User: One histidine sits in the thick of a helical site on SH3 domain-binding protein 4, from Acanthomorphata, and a 78-residue minibinder is built to cover it. I'd like to learn what improves that minibinder.
Target sequence: MDFTGIHITTEVLLENMTLPFKKLTYMYSAIQTLVTEHIPSWKGFADALGYSNLTLDTITRRHAETDSDKVACVLEKLKEDCHTEKNRKKFLHELLVGLLKMDSVNVVAHLIQNTVILSTAVELGVRWRELAEKMGKLSSAQIAGYEAPHRGKERRSWSSGQFNNTHNTQQSMWKPAYDFLYSWSLRYGDSYRDMIQDLHLVLDKMKNPTTRQWRHLTGALITVNCLDIFRASAYPNSN
Starting binder sequence: MDDGLDAAARAEYRAYVARESRDYLRFLVALIRRNLRDTREFIAENPPGSPEWRSYRRYYRVVRAMLALVIAELRRRA

Co-folded model of the target and the binder:
Amino acid sequence: MDFTGIHITTEVLLENMTLPFKKLTYMYSAIQTLVTEHIPSWKGFADALGYSNLTLDTITRRHAETDSDKVACVLEKLKEDCHTEKNRKKFLHELLVGLLKMDSVNVVAHLIQNTVILSTAVELGVRWRELAEKMGKLSSAQIAGYEAPHRGKERRSWSSGQFNNTHNTQQSMWKPAYDFLYSWSLRYGDSYRDMIQDLHLVLDKMKNPTTRQWRHLTGALITVNCLDIFRASAYPNSN
Amino acid sequence: MDDGLDAAARAEYRAYVARESRDYLRFLVALIRRNLRDTREFIAENPPGSPEWRSYRRYYRVVRAMLALVIAELRRRA
Repeated sequence: MDFTGIHITTEVLLENMTLPFKKLTYMYSAIQTLVTEHIPSWKGFADALGYSNLTLDTITRRHAETDSDKVACVLEKLKEDCHTEKNRKKFLHELLVGLLKMDSVNVVAHLIQNTVILSTAVELGVRWRELAEKMGKLSSAQIAGYEAPHRGKERRSWSSGQFNNTHNTQQSMWKPAYDFLYSWSLRYGDSYRDMIQDLHLVLDKMKNPTTRQWRHLTGALITVNCLDIFRASAYPNSN
Repeated sequence: MDDGLDAAARAEYRAYVARESRDYLRFLVALIRRNLRDTREFIAENPPGSPEWRSYRRYYRVVRAMLALVIAELRRRA
């Protein structure tokens, strides 16, 4: 299909989004789970990513038991191929382009949602409390409720020495922030656009330099309207 | 040189804009204008010729074309 405007708009959007992936501890396992659970055709996935029949034959010969296992193999190959390039942000870009070619709107929406939520949680640090107050109208007690479960785990990690390798303030806050944002996002159900709009408006009101790039990315998602553009291609001649 | 929306992309975006309410389109204009201001800042913050610099400049052209389509639809409805 020759949707050059959709591909151009999607490419620009994804290039804005790949910067957050470069800053994060790699979230490949979350992407792998999402993709393997929701992609029904491993051959369709490989084809959409531009892989040849030789690559398909190699994967068919593996001892993978299920189509889900074969989807995981395709995803791992994409990761490795993109890893060898100087600009590793191309993995997410290539993945989203392939998913759009497959008309896998649910997977694209979940991937974008998870990326935005996780990136927001990691980048905000202790500023997540301001987000929780403005967006969820949480009291100090409710915020403390989100933080309490992770405080004990952080202490155990410190005694083992392994958790000490991360940023103390911002890394310790990403888990309660993510738990809050994930819970908050469930209120929107399938209204992904509405969720992104509300997050954007709160990030804009915070006027914090550390949130500026995330505010820009949520605005880009709204501007290009990628899910509606993609869905409009699926609903020709709708009134 | 590809400077923005080709005819097919332009037609597709115009169709989406035509489905949206007047209030949403006014919101979208304000949002896009803010997004373009931020994009200019990101361009200035990156070395000329860098991948990020080129990407933001390309993004700027595309989104400016989208803004023009949103404004044109608002004017058409007026």
What does the starting binder do around that histidine?

Advisor: It crowds it. The histidine is the target's H216, and the binder's N35 and T39 both hydrogen-bond to it, while D38, F42 and Y59 pack against it. Basic target residues lie around it: R212 pairs with the binder's E41 and E45, R215 with D38, and R193 with E20. Deeper in, the binder's F27, L31, I32 and V63 cover a less polar stretch that includes the target's H200, G219, I222 and T223. No one has measured binding here; the structures and the effects of mutations alike are computed by a structure prediction model. Each mutant is compared with the parent sequence, meaning the best design so far, and replaces it only if predicted to be better.

User: Start with helix 1 of the binder. I need a binder at least as good as the parent sequence. Does the E12->R mutant clear that bar?

Advisor: Yes, it is predicted to match it, though not to beat it, so the parent sequence stays. E12 only grazes the target's I6. R12 forms a salt bridge with the target's D228, as opposite charges should. That new pairing brings no predicted gain, perhaps because it sits at the margin of the interface.

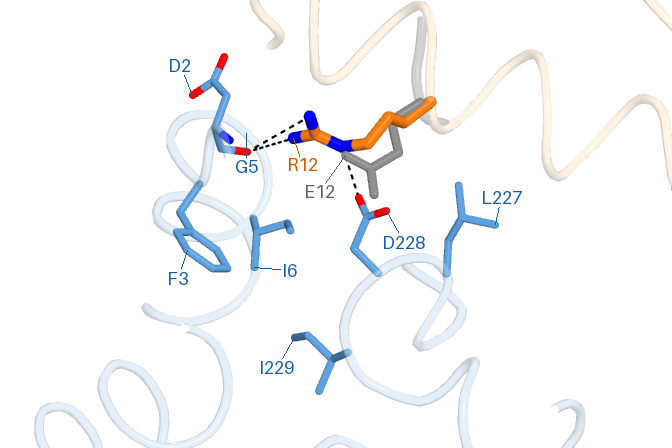
E12->R on the binder, old side chain in gray and new one in orange, with the target's I6, L227, D228 and I229 among the residues in blue. Only one of the repeated predictions is pictured each time, with dashes for its possible hydrogen bonds; the text counts only contacts that most of the models share.

User: Now a double mutant, E45->D in helix 2 with R58->L in helix 3. Is the pair tolerated without loss of affinity?

Advisor: Yes, tolerated, with predicted affinity about unchanged; the parent sequence is kept. D45 is shorter than E45 but has the same charge, and it keeps the salt bridge with the target's R212. R58 pairs with the target's E11, and L58 has no lasting contact to replace that. The R58 salt bridge may therefore matter little, but the two mutations come together, so one could be hiding the effect of the other.

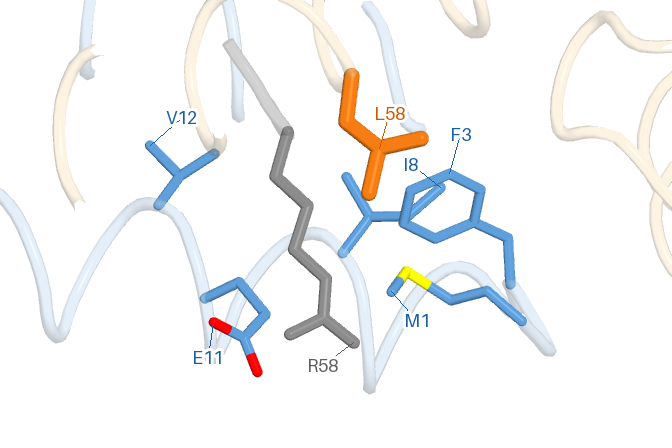
R58->L on the binder, with the target's E11, V12 and I8 among the residues shown.

User: I'm deciding whether to order the L28->A mutant, in helix 2. Does it bind better or worse than the parent sequence?

Advisor: Neither; predicted binding is about the same, and the parent sequence stands. L28 has only light contact with the target's I222 and T223, and A28 has none that lasts. The pose also shifts: the binder's Y16 gains a hydrogen bond to R193 and Y24 packs on Q197, while Y59 leaves V12. Trimming a side chain that does so little probably costs little.

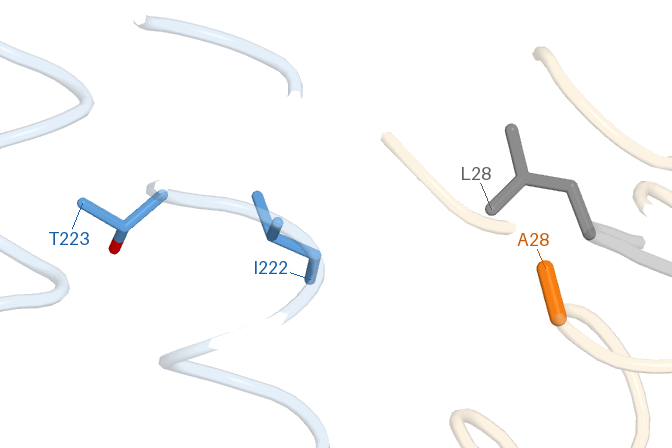
L28->A on the binder, beside the target's I222 and T223.

User: Back to position 12, this time with a small side chain. How does E12->A look for binding?

Advisor: Promising: binding is predicted to improve, and A12 joins the parent sequence. The contacts hardly account for it. E12 brushes I6, A12 brushes I229, and elsewhere D38 stops packing on H216. One inference fits both mutants here: beside isoleucines, a charged side chain, whether E or R, may cost more than it returns, and alanine avoids that cost.

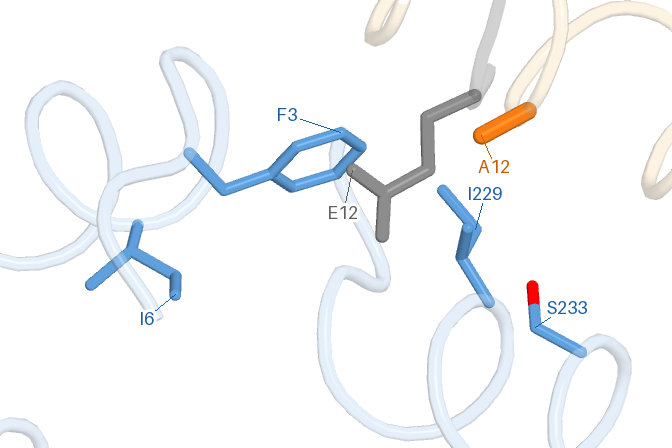
E12->A on the binder, with the target's F3, I6, I229 and S233.

User: Hypothetically, would F42->Y in helix 2 make this binder worse at binding the target or better?

Advisor: Better, by prediction, and Y42 is carried forward. F42 packs on the target's R212, Q213 and H216; Y42 keeps R212 and H216 but lets go of Q213. Nearby, F27 now packs on I222 and N35 on G219. Tyrosine keeps the aromatic ring and adds a hydroxyl, which probably sits more comfortably than bare phenylalanine among such polar neighbors.

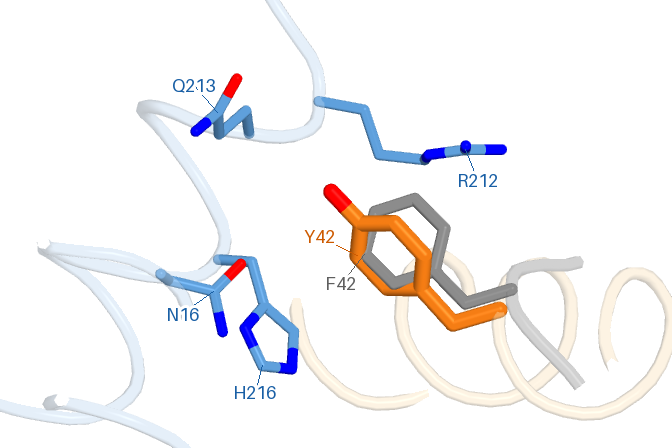
F42->Y on the binder, with the target's N16, R212, Q213 and H216.

User: I need a binder at least as good as that new parent sequence. Does L31->F, also in helix 2, clear the bar?

Advisor: No, it is predicted to fall far short, so L31 stays. On paper F31 loses nothing: it keeps L31's contacts with the target's H200, G219 and I222 and adds T218. But the pose shifts, Y16 loses its hydrogen bond to N225, and F27 comes away from I222. The likely reason is size, with the bulkier ring disturbing its surroundings more than its extra contact repays.

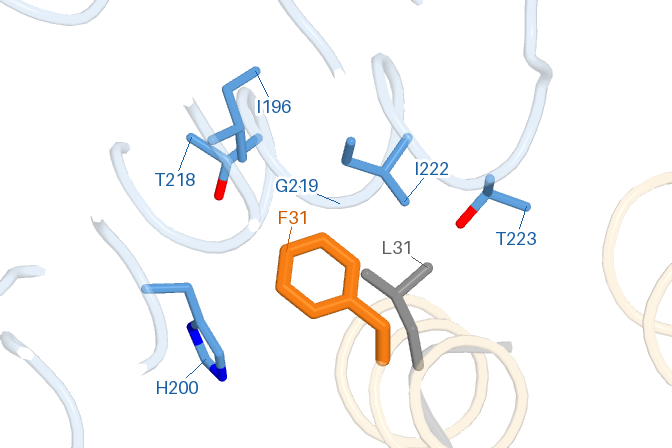
L31->F on the binder, with the target's H200, T218, G219 and I222 among the residues shown.

User: Is R34->L, one helix turn further along, tolerated without loss of affinity?

Advisor: No, some affinity is predicted to be lost, and R34 is retained. R34 forms a salt bridge with the target's D204 and packs along R215, although those two arginines have like charges. L34 has no lasting contact. The pose shifts too, and Y13 loses its hydrogen bond to the backbone of T223. Leucine cannot pair with an aspartate, which probably explains part of the drop.

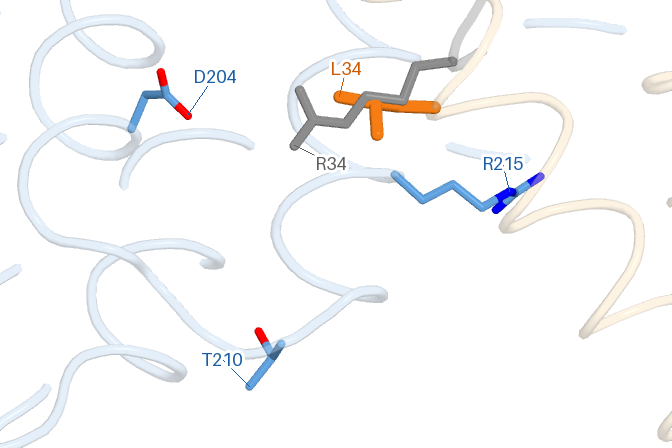
R34->L on the binder, with the target's D204, T210 and R215.

User: I'm deciding whether to order the D3->A mutant, in the loop at the start of the binder. Better or worse than the parent sequence?

Advisor: Neither, it's predicted to be about the same, and the parent sequence is unchanged. Neither D3 nor A3 has a lasting contact with the target. Some contacts rearrange in helices 2 and 3: R58 now pairs with E15, for instance, while V63 leaves T223. A residue that doesn't reach the target can probably change without much consequence.

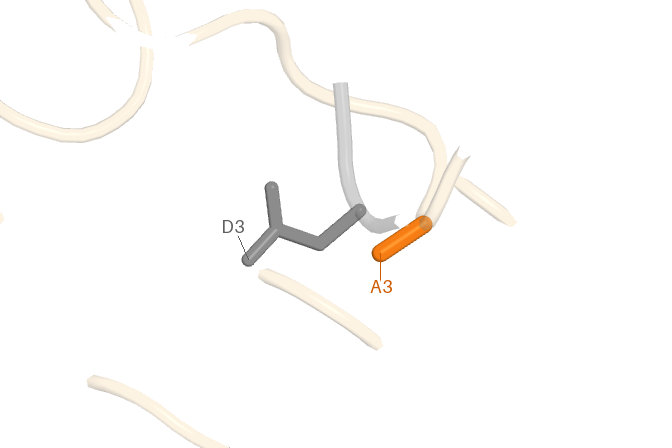
D3->A on the binder, with no target residue close enough to be drawn.

User: How does Y13->W in helix 1 look for binding?

Advisor: Poor; binding is predicted to deteriorate badly, so Y13 remains. The Y13 side chain hydrogen-bonds to the backbone of the target's T223. W13 loses that bond and packs on N225 instead. The pose shifts, and L31 and N35 both leave G219 while I32 leaves T223. Tryptophan is aromatic as well, but it is larger and lacks the hydroxyl, so the lost hydrogen bond is a plausible cause.

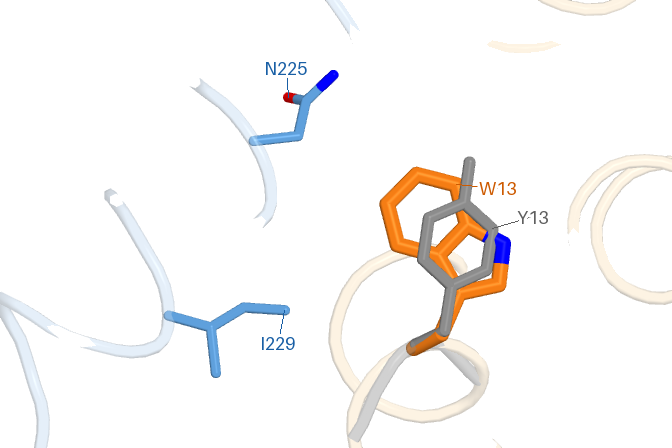
Y13->W on the binder, the old binder laid onto the new pose, with the target's N225 and I229.

User: Hypothetically, would N35->H in helix 2 together with M66->F in helix 3 make this binder worse or better?

Advisor: Worse, and by a wide margin in the prediction; both positions revert to the parent sequence. Before the change, N35 packs on the target's G219 and M66 just reaches T223. For the double mutant, the model doesn't settle on a pose it can trust, so there are no new contacts to interpret. The result alone can't say which mutation is at fault.

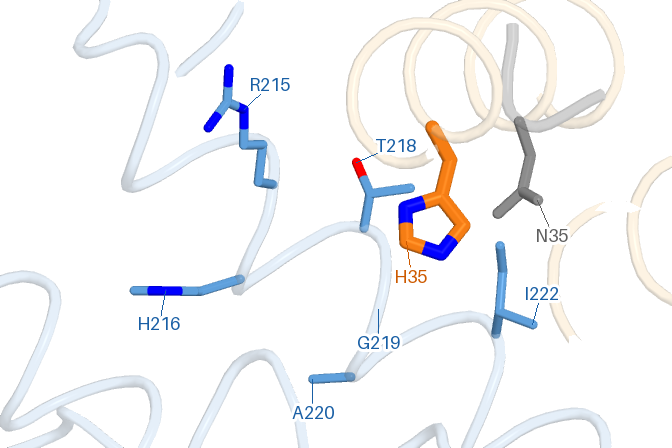
N35->H on the binder, with the target's R215, H216, G219 and I222 among the residues shown.

User: I need a binder at least as good as the parent sequence. Does R34->Y clear that bar?

Advisor: No, it is predicted to fall far short, and R34 stays. Y34 only brushes the target's R215, and the salt bridge with D204 is gone. Y16 gains a hydrogen bond to R193, but N35 comes off G219. As with leucine at this position, the positive charge is missing, and that may be what hurts.

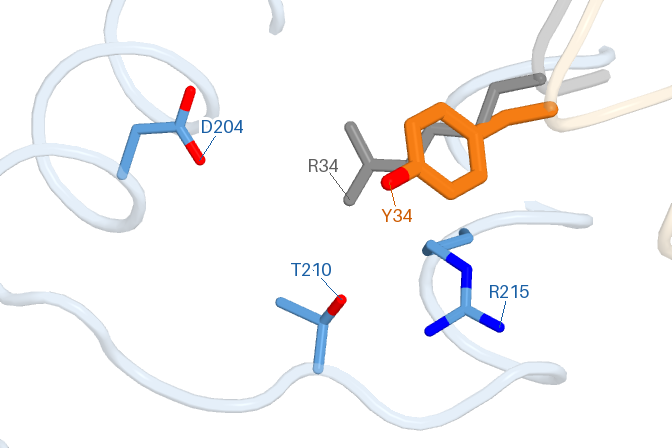
R34->Y on the binder, with the target's D204, T210 and R215.

User: Is S55->E, in helix 3, tolerated without loss of affinity?

Advisor: No, a large loss of affinity is predicted, so S55 is kept. S55 lies lightly against the target's V12 and E15. E55 ends up elsewhere, packing on L19 and pairing with K22, in a shifted pose where F27 leaves I222, N35 leaves G219 and V63 leaves T223. A negative side chain so near E15 is probably repelled, and the new salt bridge doesn't make up for the disruption.

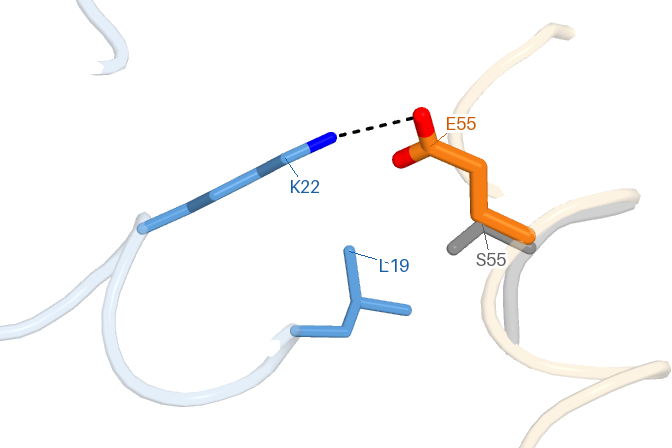
S55->E on the binder, the old binder laid onto the new pose, with the target's L19 and K22.

User: I'm deciding whether to order a mutant with F27->W in helix 2 and M66->F in helix 3. Does it bind better or worse than the parent sequence?

Advisor: Better; binding is predicted to improve, and both mutations enter the parent sequence. W27 keeps F27's contacts with the target's Q197, H200 and I222. F66 packs on T223 and C226, where M66 had only a light touch. Some contacts go, including those of L31 and N35 with G219. More aromatic surface may help, but the credit can't be divided. Since M66->F appears here in a better binder, N35->H becomes the likelier culprit in the earlier pair, though that isn't proven.

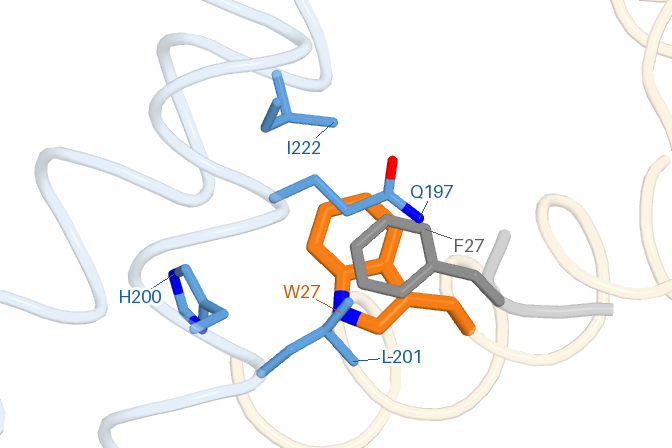
F27->W on the binder, with the target's Q197, H200, L201 and I222.

User: How does D6->T, in the loop before helix 1, look for binding?

Advisor: Poor; a steep drop in binding is predicted, and D6 stays. D6 hydrogen-bonds to the target's T9, whereas T6 merely skims G5. The pose shifts, and D38 loses its salt bridge with R215. Threonine is polar but shorter and uncharged, so it probably can't stand in for aspartate here.

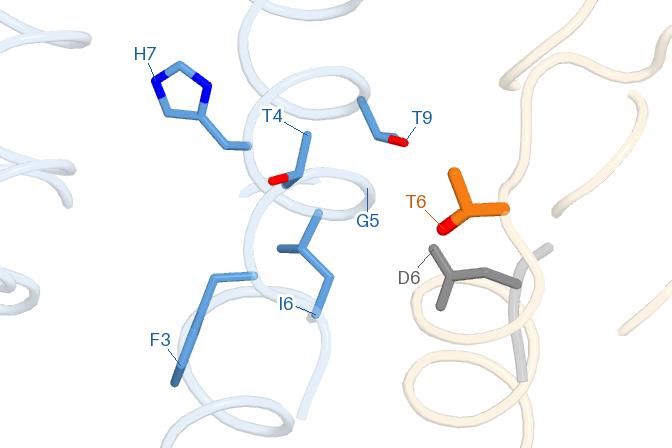
D6->T on the binder, with the target's G5, I6, H7 and T9 among the residues shown.

User: Hypothetically, would D6->H make this binder worse or better?

Advisor: Worse, again by a large predicted margin, so the parent sequence keeps D6. H6 packs on the target's I8 but loses the hydrogen bond to T9. The pose shifts, and W27 and L31 both come away from I222. Losing the T9 bond is common to both mutants at this position and may be the root of the trouble.

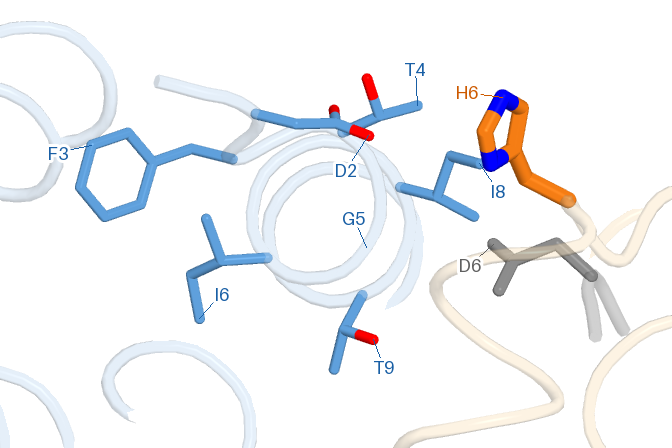
D6->H on the binder, with the target's G5, I6, I8 and T9 among the residues shown.

User: So which sequence comes out best, and how does it differ from the start?

Advisor: The best is the parent sequence as it now stands, with E12->A, F27->W, F42->Y and M66->F. It is predicted to bind far better than the starting design, with a confidently modelled interface.
Final binder sequence: MDDGLDAAARAAYRAYVARESRDYLRWLVALIRRNLRDTREYIAENPPGSPEWRSYRRYYRVVRAFLALVIAELRRRA

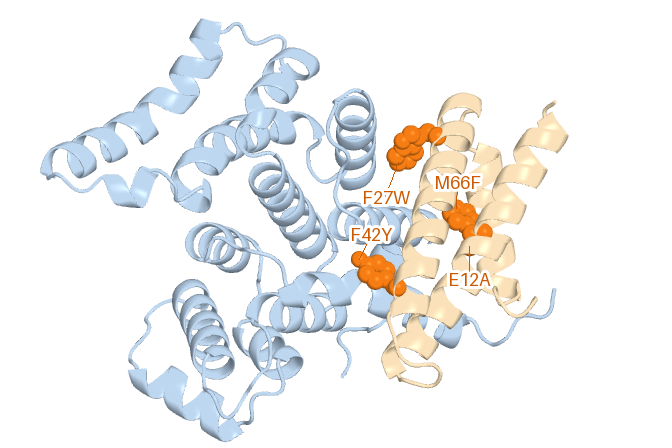
The whole final complex, target in pale blue and binder in pale orange, with the side chains that differ from the start as orange spheres.

User: What does this target want from a binder, then?

Advisor: The predictions favor acids facing its arginines: E41 and E45 toward R212, D38 toward R215, E20 toward R193. Of these, only E45 was varied, and aspartate seemed to serve there, though alongside another mutation. Next to them, position 42 favors tyrosine over phenylalanine, against R212 and H216.

Over H200 and I222, they favor leucine at 31, not the larger phenylalanine, and a broad aromatic at 27. Phenylalanine at 66 reaches T223 and C226, but its benefit was never separated from that of W27. Y13 should keep its hydroxyl for the backbone of T223, and D6 its hydrogen bond to T9.

R34 is best left as arginine, since both uncharged replacements are predicted to hurt. The reason is less certain, because its salt bridge with D204 is absent from the final model. Position 12 favors something small and neutral. Things to avoid are a negative charge at 55, close to E15, and probably histidine at 35. Positions with little contact, such as 3, look free to vary. A new contact is no guarantee either: F31, W13 and E55 each gain one and are still predicted to bind far worse.